The surface that this nanobody covered was a patch of β-strands and neighboring loops on a cold-shock protein from unclassified Candidatus Rokubacteria. Aromatic and aliphatic side chains lay exposed there, with charged residues and a proline- and glycine-rich loop around them. Nothing was measured in the lab: the structures were predicted, and every effect was judged by computation.

Target sequence: MDGQIKFYDESTAWGIILGDDGGLYVVRGTLRSGPPLQVGDRVVFEPRAAPGGPRAAGVQRVASAEVPPKTKE

Starting nanobody: QVQLQESGGGLVQAGGSLRLSCAASGSLSSDSMMGWYRQAPGKQRELVAAILSSGSTYYANSVKGRFTISRDNAANTVYLQMNSLKPEDTAVYYCNVIIYISEDDDEAYWGQGTQVTVSS

The predicted pose of the binder on its target:
Amino acid sequence: MDGQIKFYDESTAWGIILGDDGGLYVVRGTLRSGPPLQVGDRVVFEPRAAPGGPRAAGVQRVASAEVPPKTKE
Amino acid sequence: QVQLQESGGGLVQAGGSLRLSCAASGSLSSDSMMGWYRQAPGKQRELVAAILSSGSTYYANSVKGRFTISRDNAANTVYLQMNSLKPEDTAVYYCNVIIYISEDDDEAYWGQGTQVTVSS
């Protein structure tokens, strides 16, 4: 599933992804390489149900600089 | 083992305010997240607000500017101040605690839920 980082706290490695389905998914951890996840990053992930609520597994940043995101102010 | 006890729910008119509390019994690690979810009838449980061990806070867009999460570490208690309440905020509100074990593994604890009803 594709989505966008809506929140990421580097000190706890905790973040929120808005999936393209409109759902919110928790991400835990850091990427293996490159800069930390940032708000606005496009990502691909596997949605999972978890005891703490919906989770994003296998999160990877998508190089989408050539595809402008549709932002809602 | 962590046990959570929620309080502060109830019936309130639109535009009103409520303050939810959730007291944790037991030991919380320094690497814990506390949060509030809600579930309306026939809908999925949704994340409303979270407060991280860093003190950073997250709010769902539907509640930004109206709800405030805070944490009293001495009391092991998390609060949700809910202002300018709307009928759409009507739901059972669940406190949770997530203890980070590893990148792939968490322990999660949930409260019993407290009903918030906002009449128009």

Numbering ran sequentially along each chain, without an antibody scheme. In the starting model, the nanobody's CDR1 and CDR2 covered the target's F7, D9, W14 and I16, while CDR3 reached its R28, R55 and the P51–G52 loop. Each mutant was built on the best design so far, the current lead, and compared with it.

## Mutant 1: S56Y and Y100R

Together, S56Y in CDR2 and Y100R in CDR3 were expected to hurt binding. The serine had hydrogen-bonded to the target's D9, and the tyrosine had rested against its R28. The mutant could not be placed reliably, so its contacts were unknown. Crowding at D9 or repulsion between arginines could have been responsible.

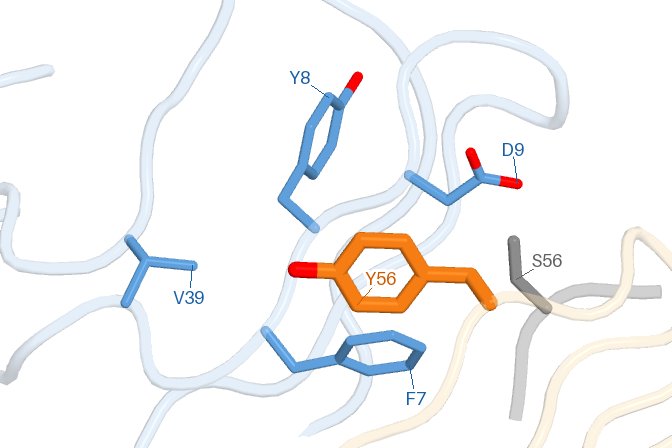
S56Y near the target's F7, Y8, D9 and V39, with the old side chain gray, the new one orange and target residues blue. The close-ups each come from a single predicted structure, whose polar contacts are dashed; the text goes by what most predictions agree on, which may be fewer bonds.

## Mutant 2: S53R and A108Y

Pairing S53R in CDR2 with A108Y in CDR3 made no appreciable difference to the prediction. The serine had only grazed the target's T12, and the arginine found no stable partner. The tyrosine extended alanine's contact with the target's P51 to G52, but the pair was not kept.

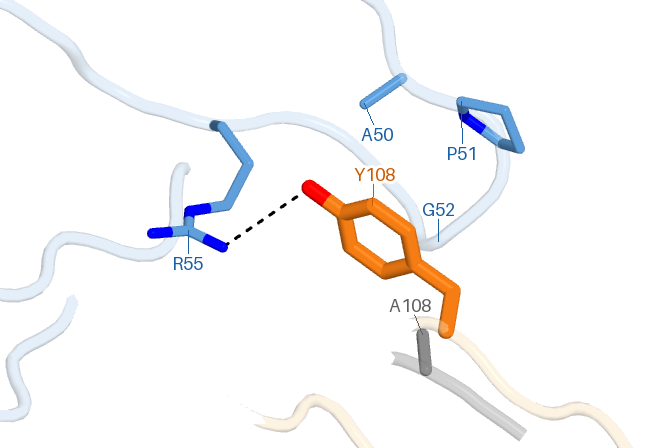
A108Y beside the target's A50, P51, G52 and R55.

## Mutant 3: Y58K and Y100P

The next mutant, Y58K in CDR2 with Y100P in CDR3, was expected to hurt. The nanobody's Y58 had lain against the target's F7 and I16, and Y100 against R28. No dependable binding geometry emerged. Lysine plausibly suited the hydrophobic patch poorly, and proline could have distorted CDR3.

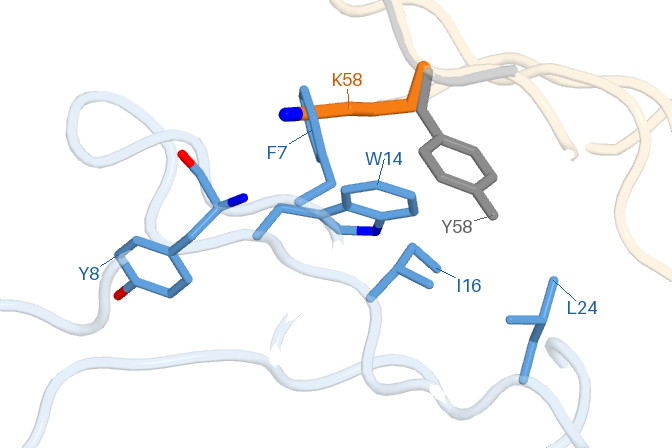
Y58K, laid onto the earlier design's pose, near the target's F7, Y8, W14, I16 and L24.

## Mutant 4: Y58K and E103L

Combined with E103L in CDR3, Y58K was expected to hurt severely. The glutamate had touched the target's G29, and again the model could not settle on an arrangement. Both lysine mutants had traded a ring for a charge beside the target's F7 and I16, which was suggestive, although neither isolated that change.

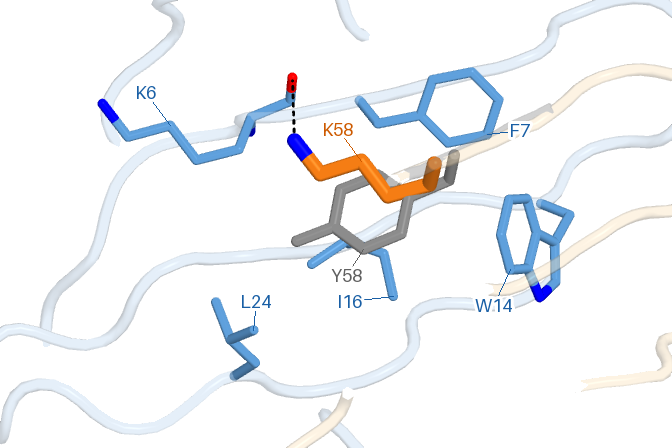
Y58K with the target's K6, F7, W14, I16 and L24.

## Mutant 5: S54G

On its own, S54G in CDR2 was expected to hurt. The serine had hydrogen-bonded to the target's D9, and the mutant's position on the target was uncertain. Glycine has no hydroxyl and loosens the backbone, so the loop probably lost an anchor.

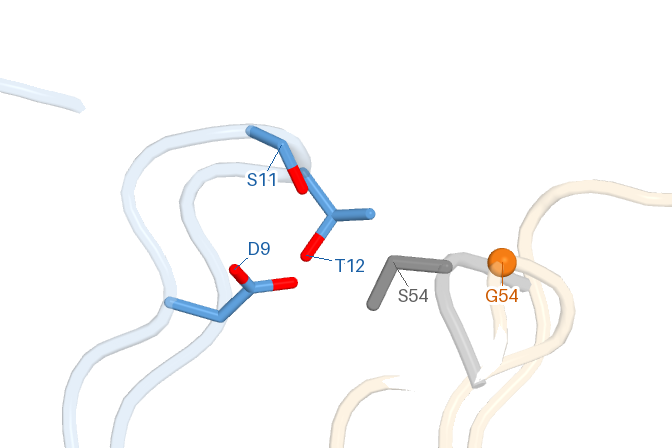
S54G near the target's D9, S11 and T12.

## Mutant 6: D106G

Predicted binding suffered with D106G in CDR3. The aspartate had formed a salt bridge with the target's R55. The mutant gave no trustworthy complex, but losing that charge pair was the simplest explanation.

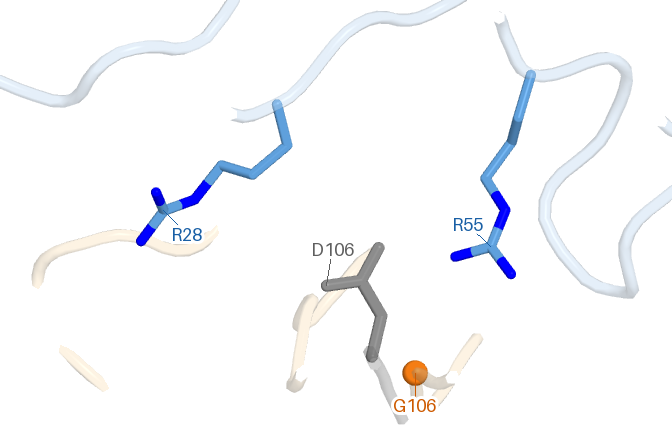
D106G with the target's R28 and R55.

## Mutant 7: S54E and Y58W

Two CDR2 mutations, S54E and Y58W, were jointly expected to hurt. The serine had bonded to the target's D9 and the tyrosine had covered F7 and I16, but their replacements could not be located with confidence. Glutamate may have repelled D9, or tryptophan may have been too bulky. The starting design remained the current lead.

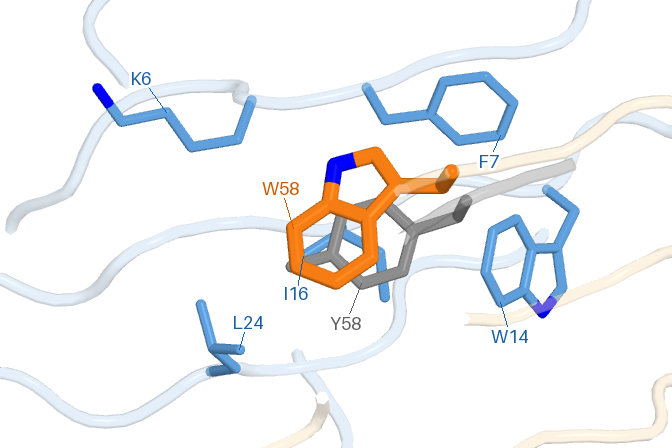
Y58W near the target's K6, F7, W14, I16 and L24.

## Mutant 8: S32W and Y58F

S32W in CDR1 and Y58F in CDR2 were expected to help, and this mutant became the current lead. The serine had lacked a stable contact, and the tryptophan just brushed the target's W14. Phenylalanine retained the target's F7 and I16 and added L24, a greasy setting that might favor a ring without a hydroxyl. The nanobody's M33 also reached the target's I16 and V26, and its N96 hydrogen-bonded to the backbone of target G52. Neither mutation could be credited alone.

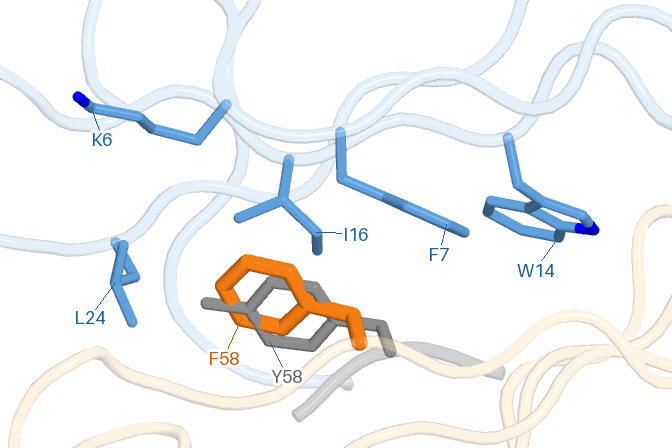
Y58F among the target's K6, F7, W14, I16 and L24.

## Mutant 9: D106G

Made on the current lead, D106G was expected to hurt badly. The salt bridge to the target's R55 vanished, glycine made no lasting contact, and the nanobody's M33 slipped off the target's I16. The same mutation had now lost ground in two backgrounds, which argued for an acid opposite R55.

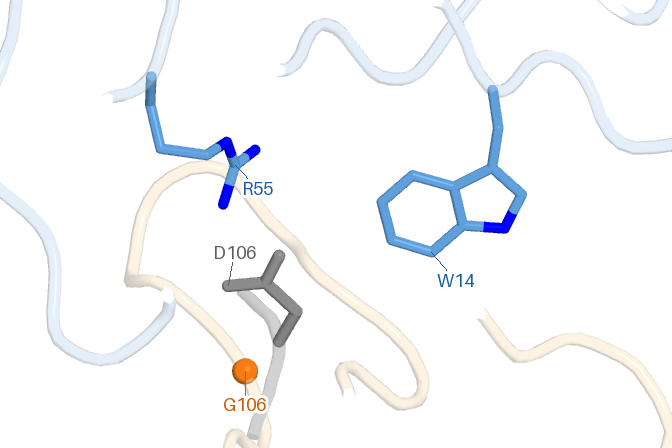
D106G with the target's W14 and R55.

## Mutant 10: T57L

T57L in CDR2 was expected neither to help nor to hurt. Threonine and leucine both merely skimmed the target's F7, so the extra hydrophobic bulk apparently had little to bury against. The nanobody's D31 picked up a contact with the target's T12, but the current lead stood.

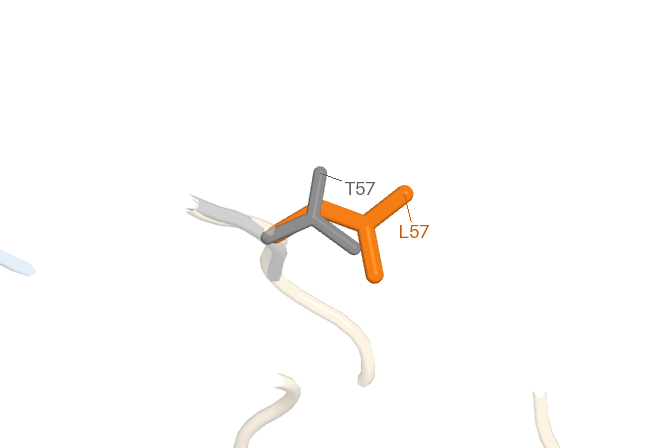
T57L, with no target residue near enough to be drawn.

## Mutant 11: L52T

The CDR2 mutation L52T was expected to help and was carried forward. Leucine had pressed against the target's F7, D9 and W14. Threonine kept F7 and D9 and added a hydrogen bond to D9, although its W14 contact lapsed in this model, as did that of the nanobody's M33 with target I16. A methyl and a hydroxyl seemed well matched to a spot between a ring and a carboxylate.

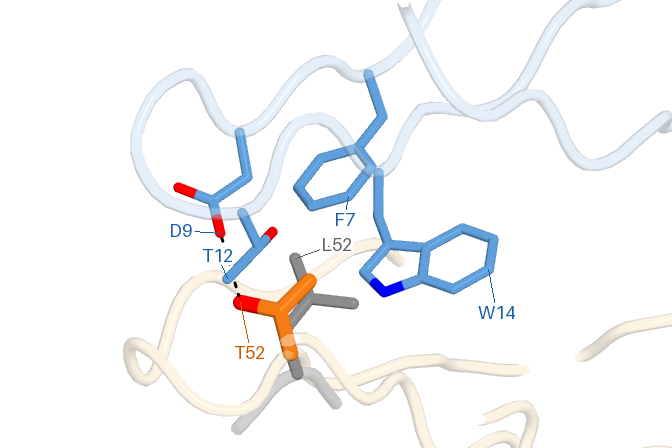
L52T beside the target's F7, D9, T12 and W14.

## Mutant 12: S54T

With S54T in CDR2, the prediction was essentially unchanged, and serine stayed. It had hydrogen-bonded to the target's D9 and S11, whereas threonine kept the D9 bond and leaned on S11 and T12. Given the earlier glycine result, a hydroxyl facing D9 looked like the feature that mattered.

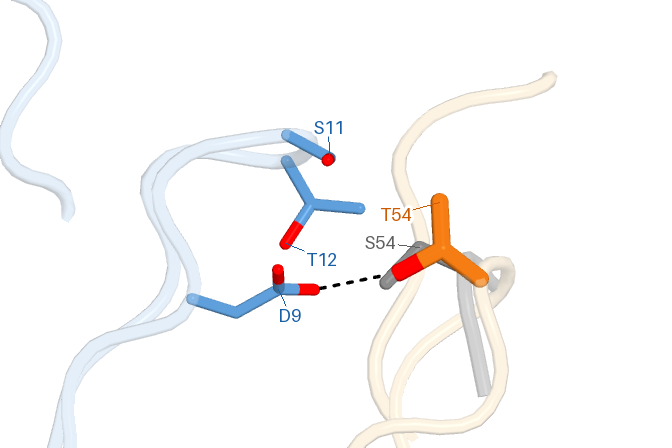
S54T next to the target's D9, S11 and T12.

## Mutant 13: D31N and D106E

D31N in CDR1 and D106E in CDR3 were expected to help, making this the current lead. D31 had formed a salt bridge with the target's R28 and a hydrogen bond from its own backbone to W14. Asparagine gave up the salt bridge, but nestled against the target's T12 and hydrogen-bonded to both that residue's backbone and W14. Glutamate preserved the bridge to the target's R55, while the nanobody's S56 lost its bond to target D9. The gain might have come from the amide's bonding, the acid's longer reach, or both.

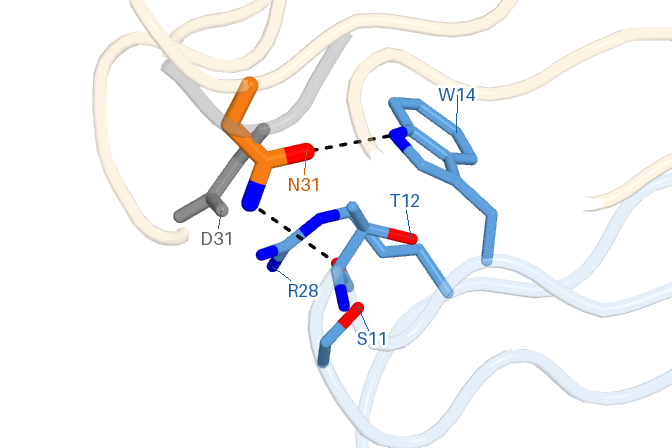
D31N with the target's S11, T12, W14 and R28.

## Mutant 14: W32Y and T57S

The expected effect of W32Y in CDR1 with T57S in CDR2 was neutral, and neither was adopted. The tryptophan's backbone had hydrogen-bonded to the target's W14, which tyrosine only brushed, and position 57 stayed at the fringe of target F7. The nanobody's M33 and T52 gained contacts with the target's I16 and T12, respectively, to no net benefit.

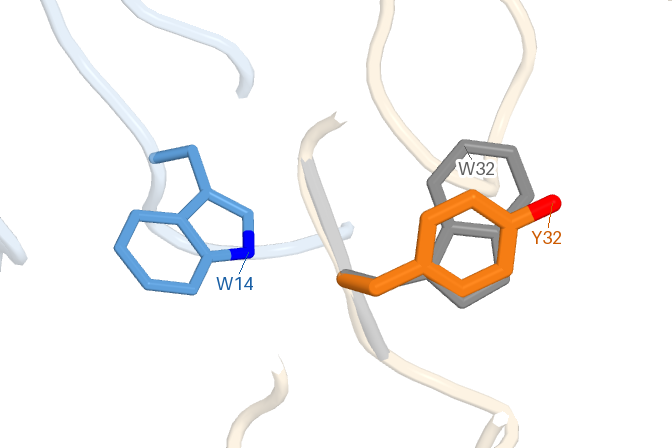
W32Y near the target's W14.

## Mutant 15: T52D and S54G

Changing CDR2 with both T52D and S54G was expected to hurt greatly. Both hydroxyls had bonded to the target's D9. Aspartate hydrogen-bonded to the target's T12 and W14 instead, but left F7 and put a negative charge beside D9, while glycine scarcely reached D9 or T12. The nanobody's S56 regained its D9 bond, apparently too little to offset the repulsion and the missing hydroxyls.

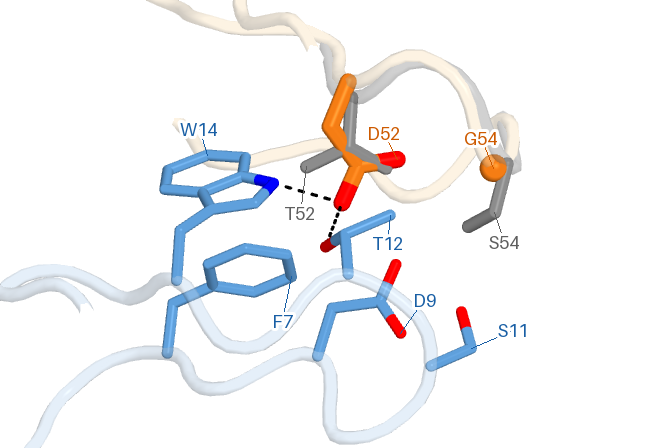
T52D and S54G among the target's F7, D9, S11, T12 and W14.

## Mutant 16: N96F

N96F in CDR3 was expected to hurt sharply. Asparagine had hydrogen-bonded to the backbone of the target's G52, whereas phenylalanine made no steady contact. The nanobody's Y37 and S56 gained contacts with the target's P54 and D9, respectively, but these did not rescue it. That stretch of backbone seemed to need a compact polar partner.

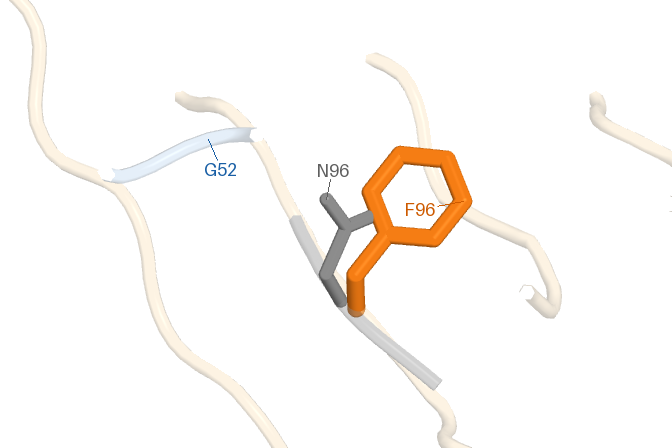
N96F near the target's G52.

## What the predictions favored

The best design was mutant 13, carrying D31N, S32W, L52T, Y58F and D106E. Its interface was confidently modelled, and it was predicted to bind far better than the start.

Final nanobody: QVQLQESGGGLVQAGGSLRLSCAASGSLSSNWMMGWYRQAPGKQRELVAAITSSGSTFYANSVKGRFTISRDNAANTVYLQMNSLKPEDTAVYYCNVIIYISEDDEEAYWGQGTQVTVSS

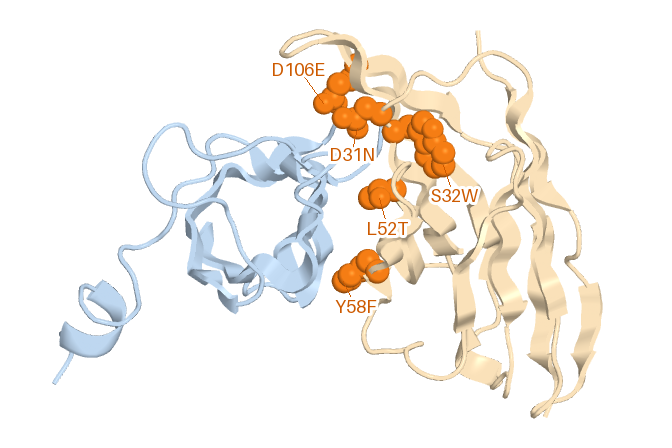
The whole final complex, with the target pale blue, the nanobody pale orange and side chains that differ from the start as orange spheres.

The predictions favored hydrophobic cover for the target's strands: nanobody F58 on F7, I16 and L24, supported by L47, and nanobody M33 on W14 and V26. Around that core, the best-supported preferences were small hydroxyl side chains at nanobody positions 52 and 54 for the target's D9, an acid at 106 for its R55, and asparagine at 96 for its G52 backbone. Nanobody N31 and W32 bonded to the target's W14 but, like F58, arrived only in paired mutations. Nanobody Y100 on target R28 and W110 along the P51–G52 loop rounded out the interface, though neither was tested alone.

The models disfavored glycine at nanobody position 54 or 106 and phenylalanine at 96. With less certainty, because those mutations came in pairs, they also argued against acids beside the target's D9, and against lysine or tryptophan at nanobody position 58.